# Nanobody side chains at a helical site on HypA

This site asks a binder to cover aromatic and aliphatic side chains that lie close to charged ones. Shielding the first kind from water is generally favorable, while burying the second without a partner is costly. The target is the hydrogenase maturation factor HypA from Thermococcus kodakarensis, and the binder is a nanobody (VHH).

Target sequence: MHEWALADAIVRTVLDYAQREGASRVKAVRVVLGELQDVAEDIVKFAMEQLFAGTIAEGAEIEFVEEEAVFKCRNCNYEWKLKEVKDKFDERIKEDIHFIPEVVHAFLACPKCGSHDFEVVKGRGVYVAGIKIEKEGGS

Starting nanobody: EVQLVESGGGLVQPGRSLTLSCAASGFTLSTYYAGWYRQAPGKQRELVAAIEGGSTDYADSVKGRFTISRDNAKNSIYLQMNSLRPEDTALYYCAAFTSTDGPKGYWGQGTQVTVSS

Computed backbone of the complex, before any changes:
Amino acid sequence: MHEWALADAIVRTVLDYAQREGASRVKAVRVVLGELQDVAEDIVKFAMEQLFAGTIAEGAEIEFVEEEAVFKCRNCNYEWKLKEVKDKFDERIKEDIHFIPEVVHAFLACPKCGSHDFEVVKGRGVYVAGIKIEKEGGS
Amino acid sequence: EVQLVESGGGLVQPGRSLTLSCAASGFTLSTYYAGWYRQAPGKQRELVAAIEGGSTDYADSVKGRFTISRDNAKNSIYLQMNSLRPEDTALYYCAAFTSTDGPKGYWGQGTQVTVSS
Repeated sequence: MHEWALADAIVRTVLDYAQREGASRVKAVRVVLGELQDVAEDIVKFAMEQLFAGTIAEGAEIEFVEEEAVFKCRNCNYEWKLKEVKDKFDERIKEDIHFIPEVVHAFLACPKCGSHDFEVVKGRGVYVAGIKIEKEGGS
Repeated sequence: EVQLVESGGGLVQPGRSLTLSCAASGFTLSTYYAGWYRQAPGKQRELVAAIEGGSTDYADSVKGRFTISRDNAKNSIYLQMNSLRPEDTALYYCAAFTSTDGPKGYWGQGTQVTVSS
């Protein structure tokens, strides 16, 4: 159920921003989901809708955008994207990567030096990338 | 019928404490993501504290002063509010959410907390 905790964090960010900006309405929210995140988008969307109800963000359009995974070798500092090696894996291996992120260290190696010692630079996070607001006119 | 019923609100002086209670009926609260939300006059409803399993989360403005807890035998959650400030004045809601057998969310009616000299 970490989708609900995630949705709470997203909604706090959106409403805090909108309130600081003096918004009368939030019209749309863009959420970036890392490629390696194990979350159900439809559950996160539903949770956000529940938490927005009765607020200035009620009825806001919610867009999800995937962020590509990026790795960096700790041995040789080479950086690569998951897609650069993904076509070389059995479909079962690709499925394992999506369900168990720690498994990625067992199946992937630096394409340059072969080391299994690498870090995940991008593709694990969730963040709000954009908030479309409306303000009442005039001063 | 599913219900969440808050209690324990009231008028208190700054620096004092209150305990809010939320009793659930019609479902088992311990399997839900549950929490306390508040809405102050002129502000949007905000998360105060949430509990799921053994994990808790708090708004920055209440960390160190408020504690959420759950009593599974009483099918209830609580909010211990210490060192209350005028800015804690709000209508406090209990809510519970789950994805089991499809996403569901339930809200209480709210209990008023007023912190004033």

All structures, and all verdicts on whether a swap helps binding, are computed rather than measured. Numbering is sequential along each chain, with no antibody scheme. Target residues are marked as HypA's, and all others belong to the nanobody. Each variant is made from and compared with the incumbent, the best design so far.

## CDR1, CDR2 and CDR3 around HypA's N-terminal helix

With Y33→V in CDR1 and F97→L in CDR3, predicted affinity falls steeply. In the starting design, Y33 lies against HypA's W4, A5 and D8 and hydrogen-bonds to that aspartate, while F97 meets HypA's W4 and L51. The variant cannot be placed reliably on the target. Shrinking both aromatics probably removes too much cover from the tryptophan, though neither swap is tested alone.

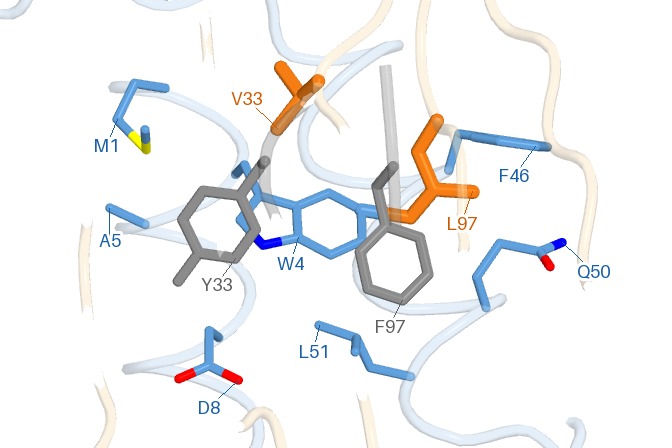
Y33→V and F97→L near HypA's W4, A5, D8 and L51, with old side chains gray, new ones orange and target residues blue. Only one of the repeated predictions is pictured each time, with dashes for its possible hydrogen bonds; a bond that most other predictions lack is treated as absent in the text.

The CDR1 pair Y33→R and A34→V is predicted to bind better and becomes the incumbent. R33 still rests against HypA's W4 and A5, and a salt bridge replaces the hydrogen bond to HypA's D8. Position 34 has no lasting target contact before or after. Charge pairing is a plausible explanation, but an indirect effect of the valine cannot be excluded.

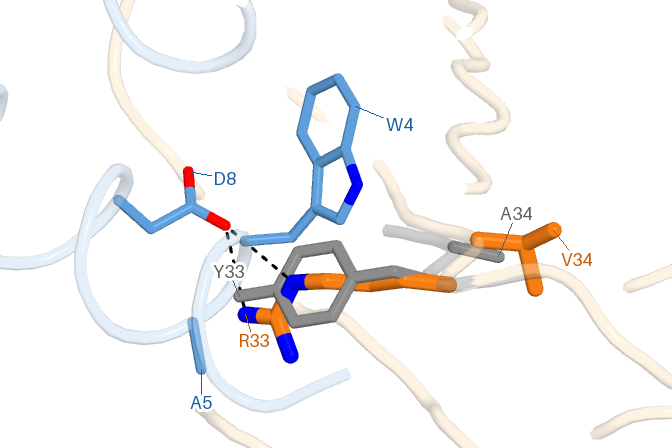
Y33→R and A34→V with HypA's W4, A5 and D8.

Combining R33→Y with K104→W in CDR3 gives a variant far inferior by the score. Position 33 trades its salt bridge with HypA's D8 back for a hydrogen bond. W104, like the lysine, only grazes HypA's W4 and F46, so its large ring seems to gain little. Either lost positive charge could matter.

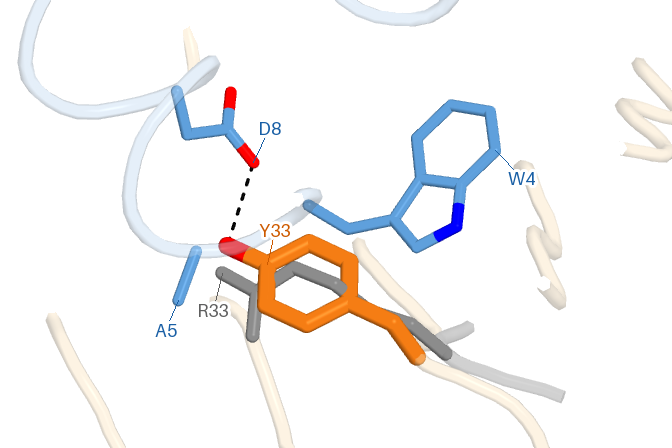
R33→Y beside HypA's W4, A5 and D8.

For E52→F in CDR2, predicted affinity falls sharply. The glutamate sits against HypA's M1, whereas the phenylalanine variant has no dependable binding position. A polar, acidic group may suit the surroundings of the target's amino terminus better than a hydrophobic ring.

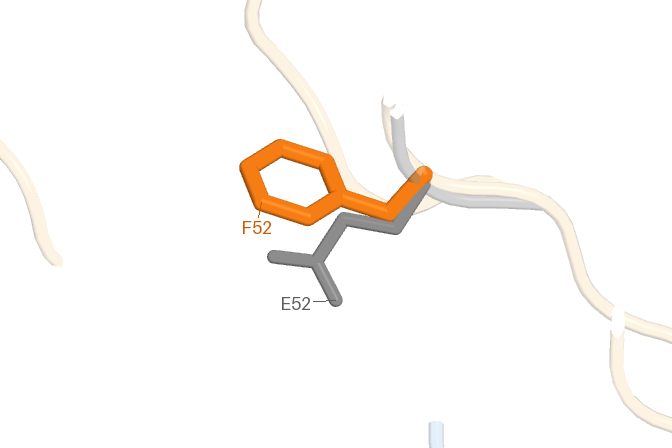
E52→F, with the old binder superposed on the new pose.

## The loops facing HypA's M1, W4, I43 and F46

P103→G in CDR3 leaves predicted affinity about level. Proline leans on HypA's F46, which glycine hardly reaches. Elsewhere, F97 gains contact with HypA's Q50 and framework K43 with HypA's Q19, while Q44 and W107 let go of HypA's T55 and L51, respectively. These changes may cancel out, and the incumbent stays.

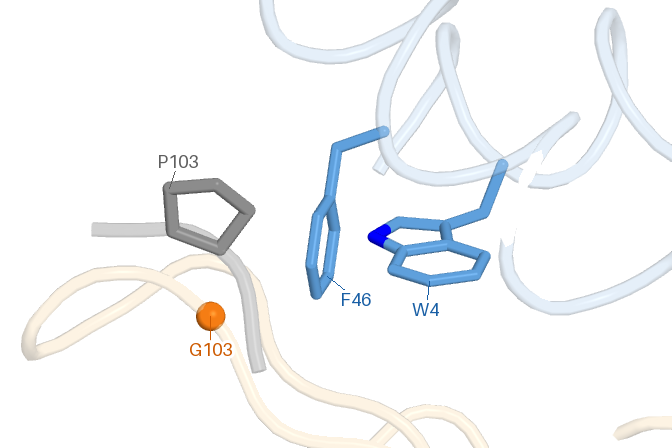
P103→G near HypA's W4 and F46.

Together, the CDR3 swaps T98→M and K104→Q are predicted to bind worse. Both positions have only marginal target contacts before and after. Around them, F97 parts from HypA's L51 and E52 from HypA's M1, although framework Y37 gains a hydrogen bond to HypA's W4. The cost may lie in how the loop sits, and it cannot be assigned to either swap.

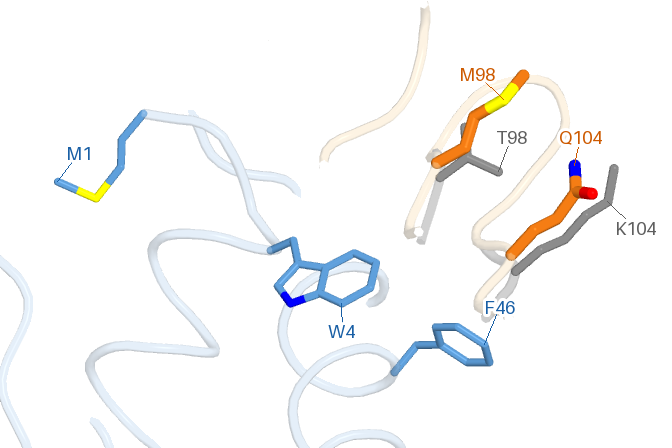
T98→M and K104→Q with HypA's M1, W4 and F46.

S99→L in CDR3 is inferior by the score. Serine touches HypA's M1 and I43 and hydrogen-bonds to HypA's W4. Leucine spreads across HypA's H2, E3, W4 and I43, but that bond is gone. The broader contact may be a poor bargain because it brings a bulky hydrocarbon against polar residues.

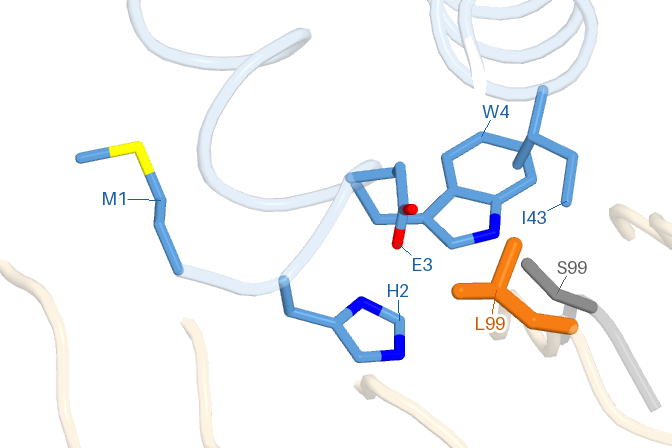
S99→L among HypA's M1, H2, E3, W4 and I43.

When R33→Y is paired with E52→Y, predicted affinity falls. Y52 keeps the contact with HypA's M1, while Y33 again offers HypA's D8 a hydrogen bond in place of a salt bridge. Framework R45 also loses its bond to the backbone of HypA's L51. Both variants that restore Y33 lose ground, which suggests a preference for arginine, though each carries a second swap.

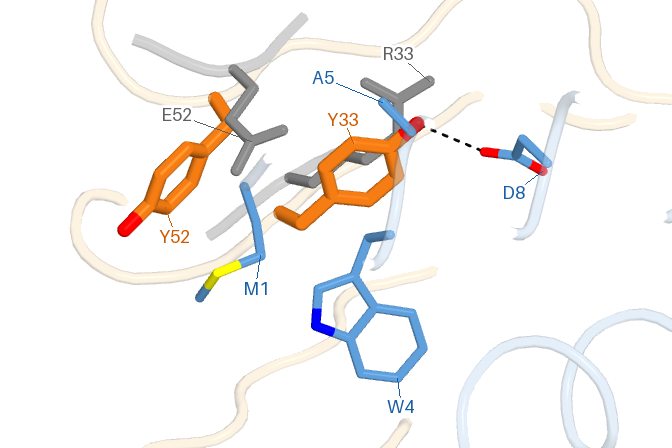
R33→Y and E52→Y with HypA's M1, W4, A5 and D8.

S99→E is predicted to bind about as well as the incumbent and is not kept. Glutamate preserves the serine's contacts, including the hydrogen bond to HypA's W4, and adds a bond to the backbone of HypA's M1. It also brings negative charge close to HypA's E3, and repulsion may offset the gain.

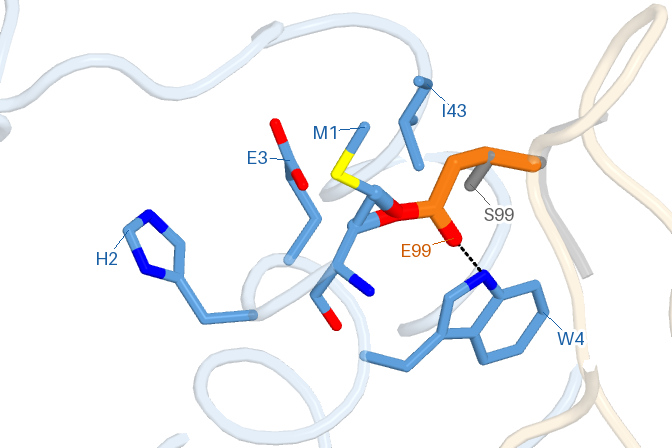
S99→E among HypA's M1, H2, E3, W4 and I43.

With T98→Y, predicted affinity is essentially unchanged, and the incumbent stands. Threonine skims HypA's M1 and W4, and tyrosine skims only the tryptophan, so the ring appears to find little to cover. The hydrogen bond from S99 to HypA's W4 disappears, suggesting that this bond is not decisive by itself.

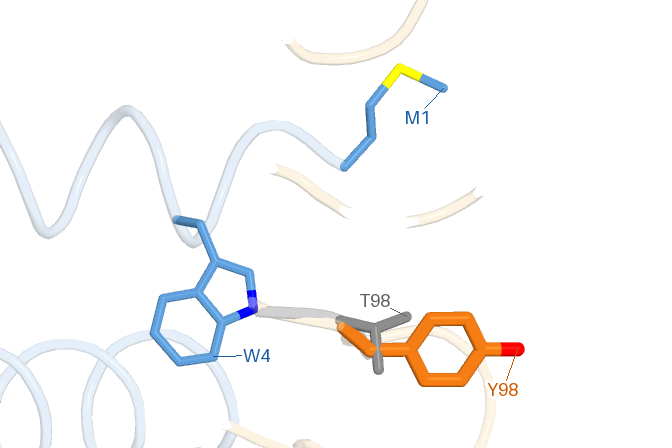
T98→Y near HypA's M1 and W4.

## The CDR3 tip and HypA's D42, I43 and F46

D101→P raises predicted affinity slightly and is carried forward. Aspartate has no stable contact, whereas proline settles against HypA's D42, I43 and F46. A compact, uncharged ring plausibly suits this hydrophobic patch with its acidic edge.

The nanobody also shifts. Framework Q44 and the backbone of G42 now hydrogen-bond to HypA's Q19, and F97 reaches HypA's Q50. In exchange, HypA's D8 loses its salt bridge with R33 and its hydrogen bond with Y37, which may be why the gain is small.

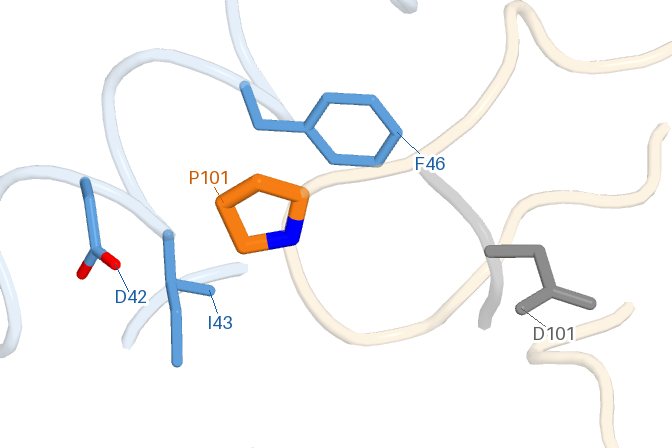
D101→P with HypA's D42, I43 and F46, the old binder superposed on the new pose.

P101→Q is slightly inferior by the score. Glutamine leaves the patch that proline covers, the bonds to HypA's Q19 go, and those to HypA's D8 return. Since glutamine is also neutral, proline's advantage probably involves its shape or rigidity as well as any effect of removing a charge.

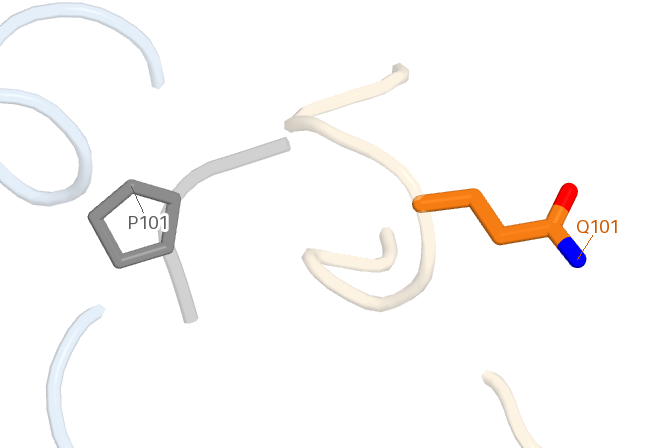
P101→Q, with the old binder superposed on the new pose.

## The loops surrounding HypA's W4

R33→M is predicted to bind far worse. In the incumbent, arginine lies against HypA's W4 without its earlier salt bridge, yet the methionine variant yields no trustworthy complex. A long side chain is apparently not enough. Charge or hydrogen-bonding ability may matter, but the incumbent's contacts do not explain so large a loss.

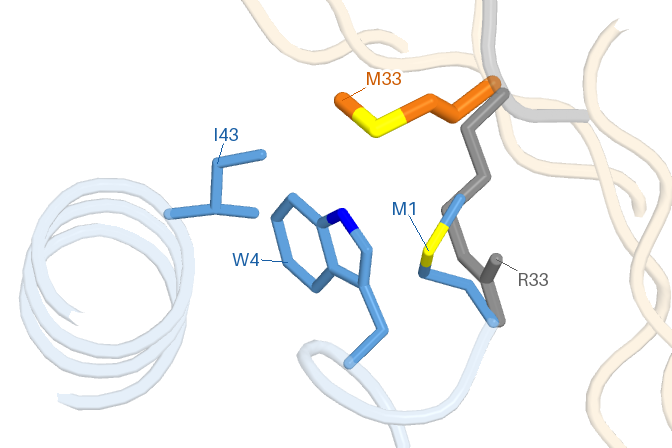
R33→M with HypA's M1, W4 and I43, the old binder superposed on the new pose.

After F97→S and S99→V, predicted affinity falls a long way. F97 spans HypA's W4, Q50 and L51 in the incumbent, and S99 makes a backbone hydrogen bond with that tryptophan. The variant's placement is too uncertain to read contacts from. Losing the aromatic ring is a likely cause, consistent with the earlier leucine variant, but neither isolates position 97.

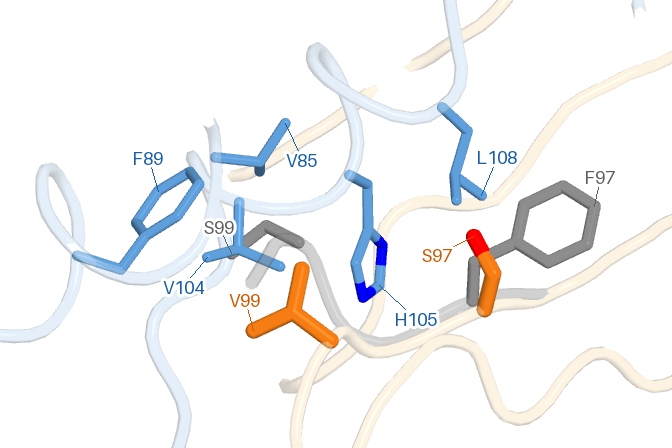
F97→S and S99→V with HypA's V85, F89, V104, H105 and L108, the old binder superposed on the new pose.

The variant carrying S99→L and T100→V is inferior by the score. L99 contacts HypA's W4 and I43 but lacks the serine's backbone bond, and V100 gives up the threonine's contact with HypA's I43. The nanobody shifts, regaining its bonds to HypA's D8 and losing those to HypA's Q19. The result agrees with the cost of leucine alone at 99, although valine may contribute.

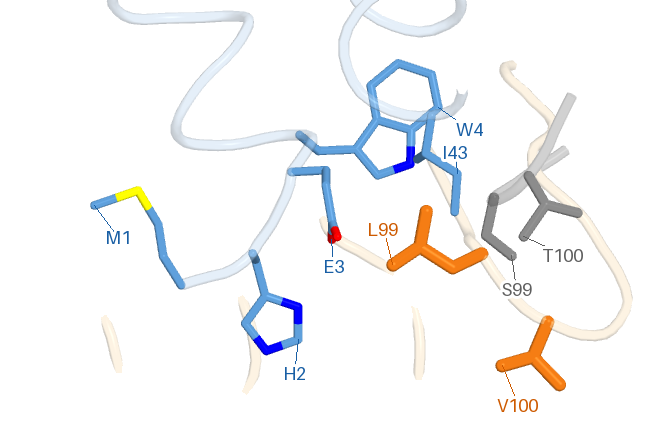
S99→L and T100→V among HypA's M1, H2, E3, W4 and I43.

T98→S with P101→Y is predicted to bind much worse. S98 gains a backbone hydrogen bond with HypA's W4, but Y101 does not take over the proline's place on HypA's D42, I43 and F46. The nanobody again exchanges bonds to HypA's Q19 for bonds to HypA's D8. Glutamine at 101 causes similar changes at far less cost, so these contacts leave the size of the drop unexplained.

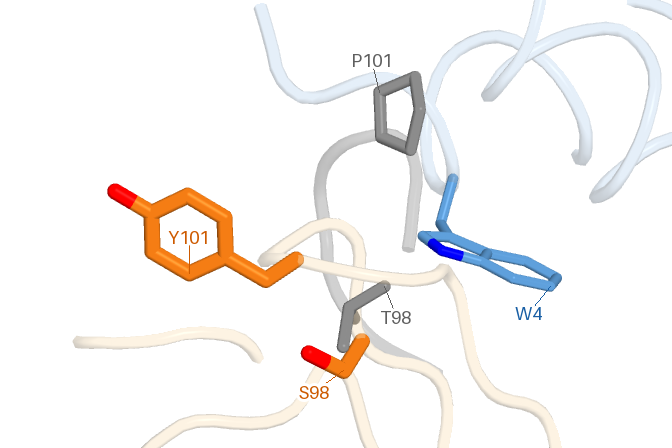
T98→S and P101→Y with HypA's W4, the old binder superposed on the new pose.

With S99→P, predicted affinity rises slightly, and this variant becomes the incumbent. The backbone hydrogen bond with HypA's W4 persists, as proline can still accept one through its carbonyl. The position gains no new contact, so the benefit may come from stiffening CDR3 in a suitable shape.

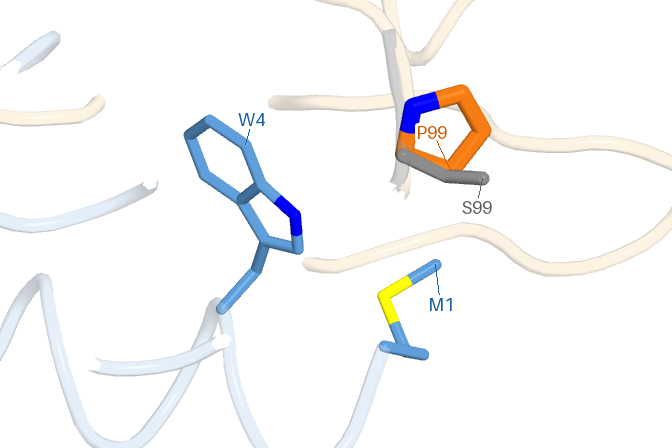
S99→P beside HypA's M1 and W4.

E52→N in CDR2 with G102→Y in CDR3 is far inferior by the score. In the incumbent, E52 only brushes HypA's M1 and G102 only brushes HypA's F46, yet the variant has no convincing bound arrangement. Such light contacts do not account for the loss. The charge at 52 or the backbone freedom of glycine could matter.

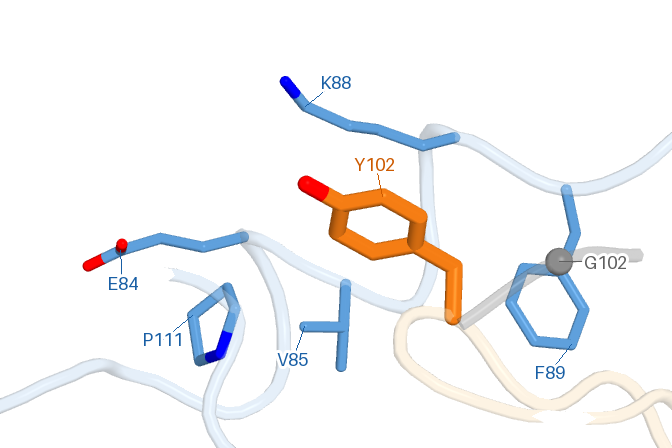
G102→Y with HypA's E84, V85, K88, F89 and P111, the old binder superposed on the new pose.

## The whole interface

The best design overall carries Y33→R, A34→V, S99→P and D101→P. It is predicted to bind far better than the starting nanobody, with moderate confidence in the modelled interface.

Final nanobody: EVQLVESGGGLVQPGRSLTLSCAASGFTLSTYRVGWYRQAPGKQRELVAAIEGGSTDYADSVKGRFTISRDNAKNSIYLQMNSLRPEDTALYYCAAFTPTPGPKGYWGQGTQVTVSS

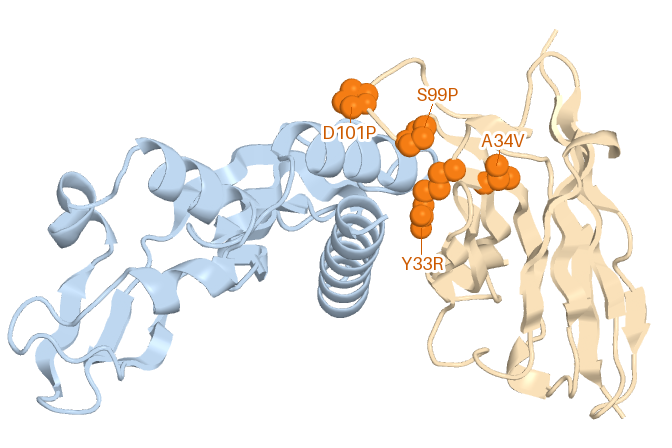
The final complex, with HypA pale blue, the nanobody pale orange and side chains that differ from the start as orange spheres.

The predictions favor a binder that surrounds HypA's W4. Arginine is the preferred residue among those tried at 33, even without a salt bridge, and is carried here alongside V34. An aromatic F97 spans HypA's W4, Q50 and L51. Proline has a slight edge both at 99, where it keeps the backbone bond to the tryptophan, and at 101, where it covers HypA's D42, I43 and F46 next to T100.

The framework supplies much of the remaining surface, though no swap tests it. Y37 meets HypA's L51, L47 meets HypA's D8, R45 bonds to the backbone of HypA's L51 and A53, and G42 and Q44 bond to HypA's Q19. In CDR3, K104 pairs with HypA's E58 and G105 makes a backbone bond with HypA's Q50.

The predictions disfavor methionine at 33, phenylalanine at 52, leucine at 99 and, mildly, glutamine at 101. Paired swaps also caution against shrinking F97 or replacing G102 or K104. No variant that introduces an aromatic ring raises predicted affinity, so the favored design keeps its charged residues at 33, 52 and 104 and presents a compact CDR3 tip to the hydrophobic patch.